The target is a hemerythrin domain-containing protein.

Target sequence: MMTNDQHGPREDDRDDLLDELAYQHQQVTVLFSEIAGTPLGDPLRKELIEQVAELLSGHLLAEERHLHPLAAARLPNGEAVAARGRADHAAIEGLLGELLRLSATSAGFDRVVARLVEHTTGHMWSEEAQLFRPLRGAVAPRELDRLGEELRRTEALAPDTPRRRPPTVLPPDDLPPPEQGLRDRIRDFLTP

Starting binder sequence: SEDIEKEFIEEHQSLRKRLGEILDEADNDDDSDDDDPPDEKIQKLRAEIVDVYKEYQYFFWNNR

A model of the two together, with the target as the first chain:
């Protein structure tokens, strides 16, 4: 059965709820990459952490407002998954609070950054696998579209929500070429 | 293509486990006070965790 969705433009305006949240995950990853490119103890690392905190504060709130109730209502184990998500959010917020109280030269600052990165990337990827993918199967695409519009509306009304920015760090013309070595790198790390 | 995605996920989980173990050891071990080489290893693993996830995002999210 061939699909026949030749209705208007898709990418321009209509990321659904899950697309929007995954895009915000990418924005966090960009900031984490920028932190990794900065020397230990550099004051810029604190400034980047402040940007992470601003972005994550809005992102985690959006998940609690839109994603977790949807998961609780529509997935068989959704209340437990949503509760785990809120617990993860509390842990991430605790690490952010700690980092905001420390200077970039404080002993332990960079270790707490590493904990934040480890916890946050694991949380975000787990959401993509355990919430986003099952929700695409459980929720009608049109309902996800409406929820995406609701998310965008809510973010436009909240002044301290991270503002949408121009294209991410890698515009389409600057995408790294597909790496043949990606599969080789995975194989090397996993060493069958 | 699903096999490649699974390999990304497994690599990331392995890197996270290794980093978490090193961070826990550093917080609880006397070696952490005299030994700055663990900080370099921590930073390499952190960067690699981010790089693996970023590559996954570019191959499976940004090019959909």
């Amino acid at each position: 059965m061939m699909t026949n969705d030749q209705h208007g433009p898709r990418e321009d305006d209509r990321d659904d709820l899950l697309d929007e949240l995954a895009y915000q995950h990418q924005q966090v990853t960009v900031l984490f990459s920028e932190i990794a490119g900065t020397p230990l103890g550099d004051p810029l690392r604190k400034e980047l952490i402040e940007q992470v905190a601003e972005l994550l504060s809005g992102h985690l709130l959006a998940e609690e407002r839109h994603l977790h109730p949807l998961a609780a209502a529509r997935l068989p184990n959704g209340e437990a998954v949503a509760a785990r998500g809120r617990a993860d959010h509390a842990a991430i917020e605790g690490l952010l609070g700690e980092l905001l109280r420390l200077s970039a030269t404080s002993a332990g600052f960079d270790r707490v950054v590493a904990r934040l990165v480890e916890h946050t990337t694991g949380h975000m990827w787990s959401e993509e696998a355990q919430l986003f993918r099952p929700l695409r199967g459980a929720v009608a695409p049109r309902e996800l579209d409406r929820l995406g519009e609701e998310l965008r509306r809510t973010e436009a009304l909240a002044p301290d929500t991270p503002r949408r920015r121009p294209p991410t760090v890698l515009p389409p013309d600057d995408l790294p070429p597909p790496e043949q070595g990606l599969r080789d790198r995975i194989r090397d790390f996993l060493t069958p | 293509s699903e096999d490649i995605e699974k390999e990304f996920i497994e690599e990331h989980q392995s890197l996270r486990k290794r980093l978490g173990e090193i961070l826990d050891e550093a917080d609880n071990d006397d070696d952490s006070d005299d030994d700055d080489p663990p900080d370099e290893k921590i930073q390499k693993l952190r960067a690699e965790i981010v790089d693996v996830y970023k590559e996954y995002q570019y191959f499976f999210w940004n090019n959909r």

All structures and binding outcomes here are computed, not measured.

## Mutant 1

Problem: The binder gets leucine in place of Ala26, lysine in place of Asp30 and alanine in place of Arg46. Ala26 packs against target Arg111, Asp30 lies in a loop without steady contact, and Arg46 meets target Ala36, Ala114 and Val117, near Arg45. What happens?

Solution: Predicted affinity is higher, and this mutant becomes the parent sequence. The binder shifts, with Leu26 against Arg111, Ala46 against Ala114 and Lys30 free. Relieving repulsion with Arg45 may help, though no edit is tested alone.

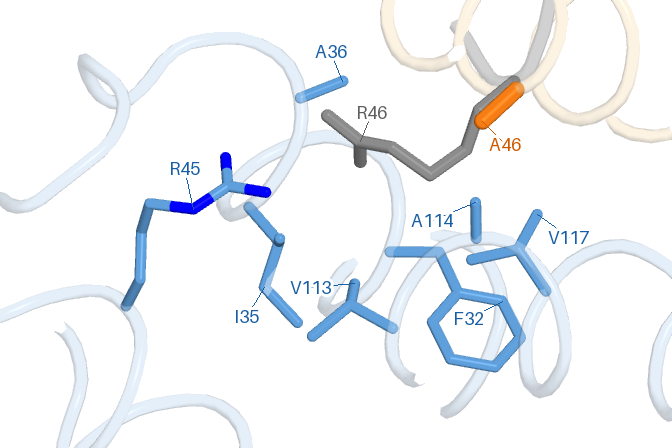
Alanine (new side chain, orange) in place of Arg46 (old, gray), with target residues including Ala36, Arg45 and Ala114 (blue). Each close-up shows one of several predicted models, with close polar atoms joined by dashes; the text goes by what most predictions agree on, which may be fewer bonds.

## Mutant 2

Problem: Binder Gly20, in the first helix, grazes target Arg115. What does aspartate in its place do?

Solution: Predicted affinity is about the same, so the parent sequence stays. Asp20 forms no lasting contact, which probably leaves its charge little to contribute.

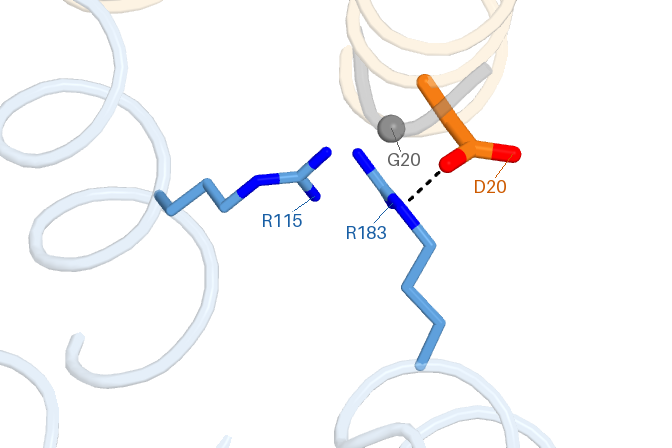
Aspartate in place of Gly20, with target Arg115 and Arg183.

## Mutant 3

Problem: Ser32, in the binder's loop, has no steady target contact. Does tryptophan in its place matter?

Solution: No real change in binding is predicted, and the edit is dropped. The binder shifts, but the large ring finds no partner either.

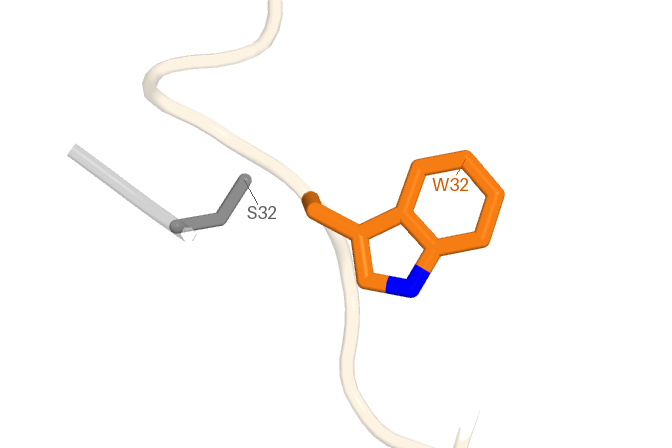
Tryptophan in place of Ser32, with the old binder laid onto the new pose and no target residue close enough to draw.

## Mutant 4

Problem: Tyr53, in the binder's second helix, lies against target Thr121, Met124, Trp125 and Glu128, hydrogen-bonding to the last. How does asparagine in its place fare?

Solution: The mutant is expected to bind about as well and is not kept. Asn53 touches Thr121 and hydrogen-bonds to target Thr29. The binder moves, bringing its Phe60 against target Glu128 and Arg133, perhaps offsetting the lost ring.

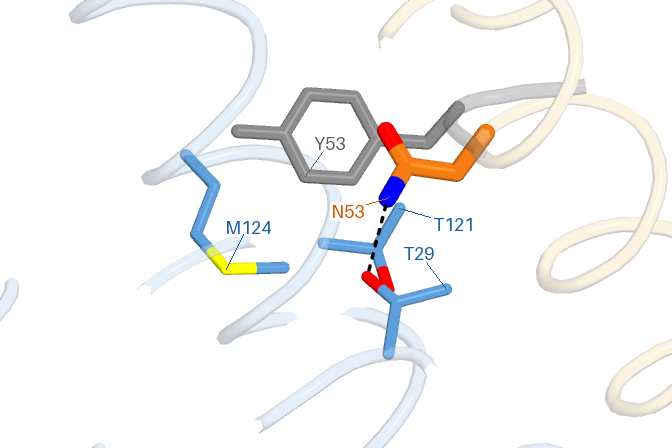
Asparagine in place of Tyr53, with target Thr29, Thr121 and Met124 and the old binder laid onto the new pose.

## Mutant 5

Problem: Phe8, in the binder's first helix, rests on target Trp125. What follows from leucine in its place?

Solution: This mutant is expected to be a stronger binder and becomes the parent sequence. Leu8 also rests on Trp125. A smaller hydrophobic side chain may fit more comfortably, but the contacts do not explain the gain.

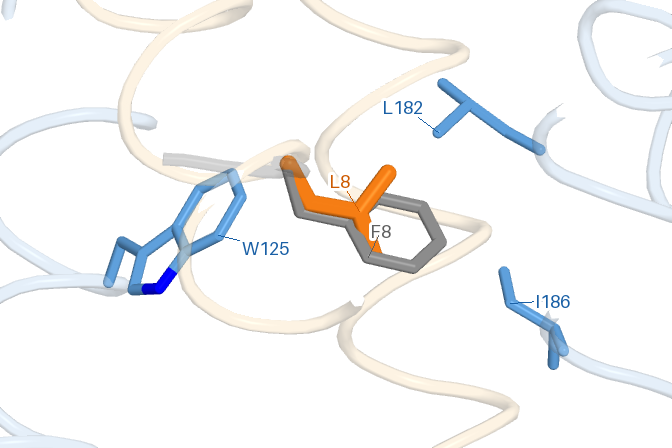
Leucine in place of Phe8, with target Trp125, Leu182 and Ile186 and the old binder laid onto the new pose.

## Mutant 6

Problem: The binder gets leucine in place of Arg16, valine in place of Asp24 and serine in place of Val50. Arg16 forms a salt bridge and a backbone hydrogen bond with target Glu118, Asp24 pairs with target Arg115, and Val50 touches target Phe32 and Ser33. What is the effect?

Solution: Predicted affinity is far lower, and the parent sequence stands. The mutant cannot be placed reliably on the target. Losing charge pairs and hydrophobic packing together is a plausible cause, with each edit's share unknown.

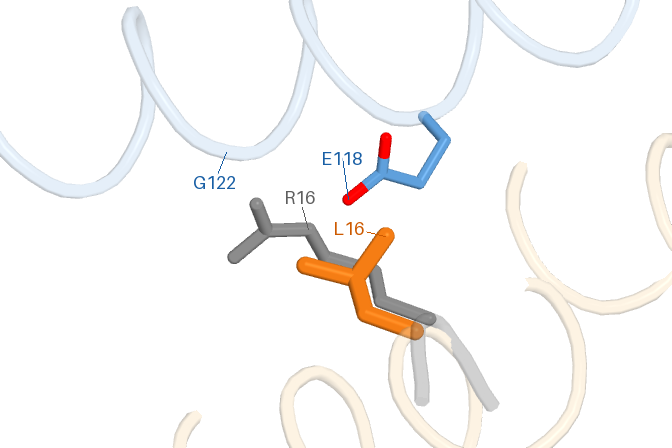
Leucine in place of Arg16, with target Glu118 and Gly122 and the mutant laid onto the earlier pose.

## Mutant 7

Problem: The binder gets aspartate in place of Gly20, glycine in place of Ala47 and phenylalanine in place of Tyr53. Gly20 now lacks steady contact, Ala47 brushes target Ala36, and Tyr53 hydrogen-bonds to target Glu128. How does binding respond?

Solution: Predicted affinity holds roughly level, and the edits are dropped. Phe53 still packs against target Thr121, Met124 and Trp125, suggesting the hydroxyl is dispensable. Gly47 still brushes Ala36, Asp20 sits near the like-charged target Glu118, and binder Asp24 loses its salt bridge.

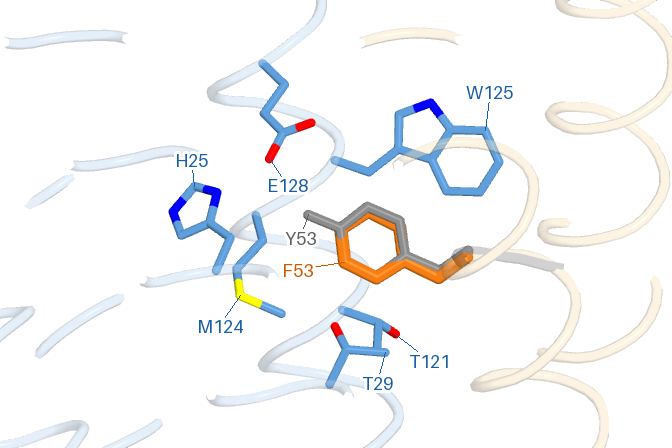
Phenylalanine in place of Tyr53, with target residues including Thr121, Met124, Trp125 and Glu128.

## Mutant 8

Problem: His12, in the binder's first helix, hydrogen-bonds to target Thr121 and packs against it and Trp125. What does lysine in its place do?

Solution: The mutant is expected to be a much weaker binder and is discarded. Lys12 keeps only Trp125, and the binder shifts, losing contacts along both helices. Mutant 4 loses the Thr121 hydrogen bond without predicted harm, so the likelier cause is a flexible, charged chain where a compact ring fits.

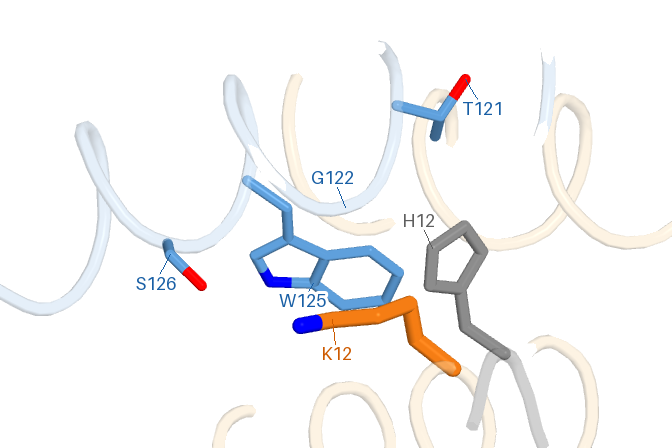
Lysine in place of His12, with target Thr121, Gly122, Trp125 and Ser126.

## Mutant 9

Problem: The binder gets lysine in place of Ile9, leucine in place of Gln43 and aspartate in place of Glu55. Ile9 touches target Trp125, and Glu55 has no steady partner. Gln43 touches target Leu40 and hydrogen-bonds to Arg45 and the Asp110 backbone. What results?

Solution: With predicted affinity essentially unchanged, the parent sequence remains. Lys9 still meets Trp125, presumably through its hydrocarbon stem, and Asp55 is free. Leu43 keeps only Leu40, so those hydrogen bonds seem optional.

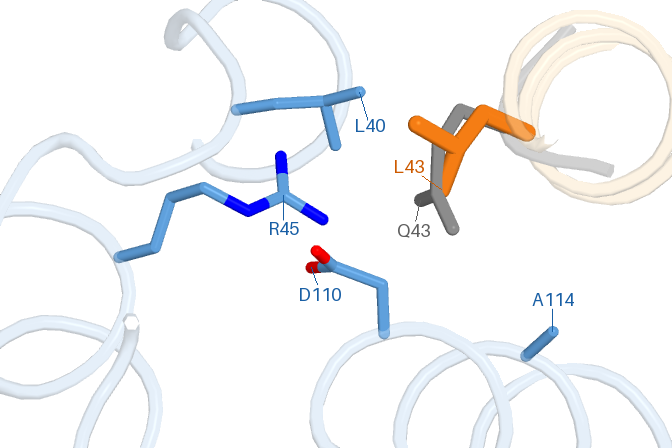
Leucine in place of Gln43, with target Leu40, Arg45, Asp110 and Ala114.

## Mutant 10

Problem: Binder Asp27 forms a salt bridge with target Arg115. How does glutamate in its place compare?

Solution: Similar binding is predicted, and the edit is not kept. The longer Glu27 only skims Arg115, suggesting that this bridge adds little on its own.

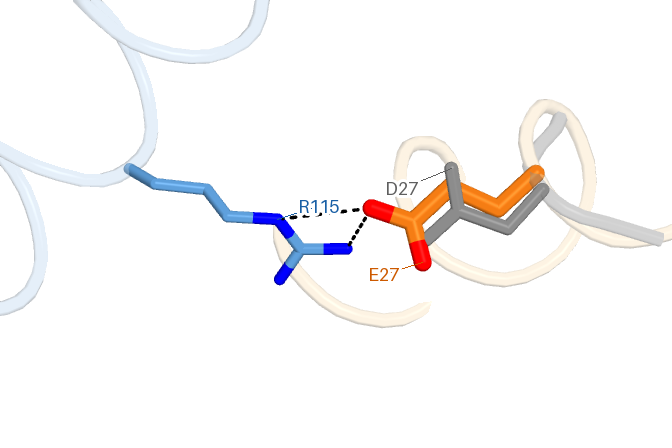
Glutamate in place of Asp27, with target Arg115.

## Mutant 11

Problem: The binder gets valine in place of Ile4, alanine in place of Val50 and tryptophan in place of Tyr53. Ile4 has no steady contact, Val50 meets target Phe32 and Ser33, and Tyr53 lies against target Thr121, Met124, Trp125 and Glu128. What happens?

Solution: Predicted affinity is lower, so the parent sequence stays. The binder shifts, Val4 remains free, and Ala50 leaves Phe32 and Ser33. Trp53 keeps the tyrosine's neighbors but hydrogen-bonds to target Thr29 instead of Glu128. Lost packing at 50 or extra bulk at 53 could be responsible.

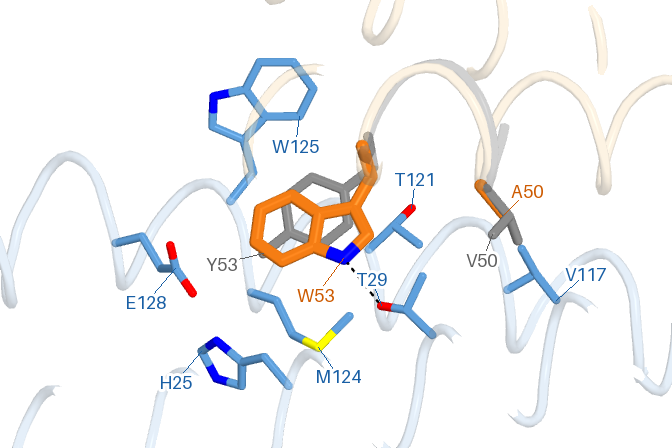
Tryptophan in place of Tyr53 and alanine in place of Val50, with target residues including Thr29, Val117, Thr121 and Trp125.

## Mutant 12

Problem: Binder Gln43 contacts target Leu40, Arg45 and the Asp110 backbone. What does asparagine in its place do?

Solution: It is expected to bind comparably and is not adopted. The shorter amide keeps Leu40 and Arg45 and bonds to the backbone of target Ala36 instead, apparently an even trade.

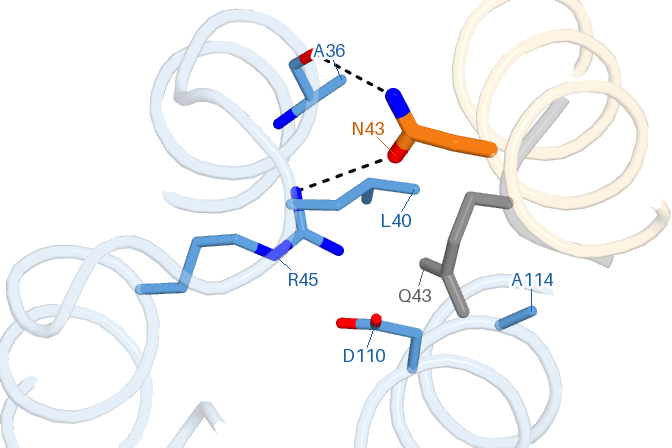
Asparagine in place of Gln43, with target Ala36, Leu40, Arg45 and Asp110.

## Mutant 13

Problem: Binder Asp39 forms a salt bridge with target Arg111. What is the effect of leucine in its place?

Solution: Predicted affinity hardly moves, and the parent sequence is retained. Leu39 only grazes target Leu40, Asp110 and Arg111, but binder Asp27 now pairs with Arg111, which may compensate.

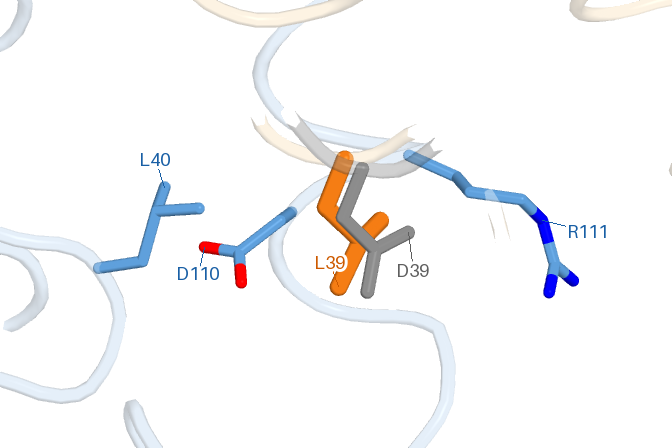
Leucine in place of Asp39, with target Leu40, Asp110 and Arg111.

## Mutant 14

Problem: The binder gets lysine in place of Glu11, asparagine in place of Gln43 and glutamine in place of Lys54. Glu11 lacks steady contact, Gln43 meets target Leu40, Arg45 and Asp110, and Lys54 touches target Thr29 and hydrogen-bonds to Ser33. How does this fare?

Solution: The prediction is for much the same affinity, and the edits are dropped. Lys11 is free, Asn43 behaves as before, and Gln54 keeps only Thr29, so the Ser33 bond appears minor.

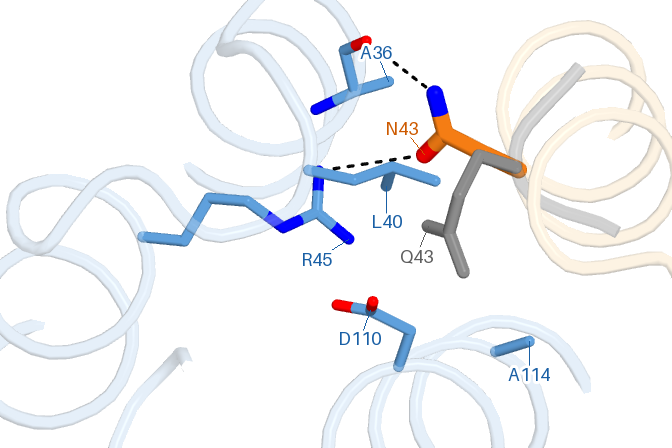
Asparagine in place of Gln43, with target Ala36, Leu40, Arg45 and Asp110.

## Mutant 15

Problem: The binder gets isoleucine in place of Ala47, glutamine in place of Glu55 and methionine in place of Phe60. Ala47 brushes target Ala36, Glu55 has no steady partner, and Phe60 skims target Arg133. What follows?

Solution: Predicted affinity is again similar, leaving the parent sequence in place. Ile47 packs against Ala36, Gln55 meets target Arg185, and Met60 still skims Arg133. The added contacts may be too peripheral to matter.

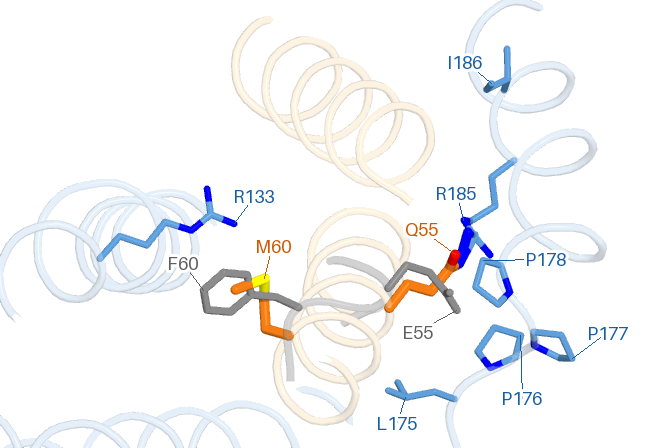
Glutamine in place of Glu55 and methionine in place of Phe60, with target residues including Arg133 and Arg185.

## What the predictions favor

The best design is mutant 5, which carries Leu8, Leu26, Lys30 and Ala46 and is expected to be a much stronger binder than the starting sequence.

Final binder sequence: SEDIEKELIEEHQSLRKRLGEILDELDNDKDSDDDDPPDEKIQKLAAEIVDVYKEYQYFFWNNR

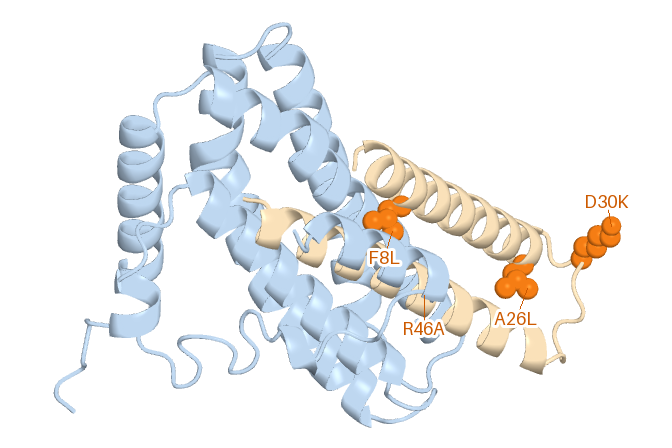
The final complex, with the target pale blue, the binder pale orange and side chains that differ from the start as orange spheres.

The predictions favor a binder whose two helices enclose target Thr121 and Trp125, with histidine rather than lysine at binder position 12 and leucine rather than phenylalanine at 8. Position 53 accepts tyrosine, phenylalanine or asparagine, while tryptophan is suspect.

Evidence from combined edits is less certain. It favors a small, uncharged residue at binder position 46 near target Arg45, leucine at 26 against target Arg111, and valine at 50 against target Phe32. It also favors keeping binder Arg16 paired with target Glu118, and argues against removing Arg16, Asp24 and Val50 together. Binder positions 20, 27, 32, 39 and 43 tolerate the edits tried, with no predicted gain.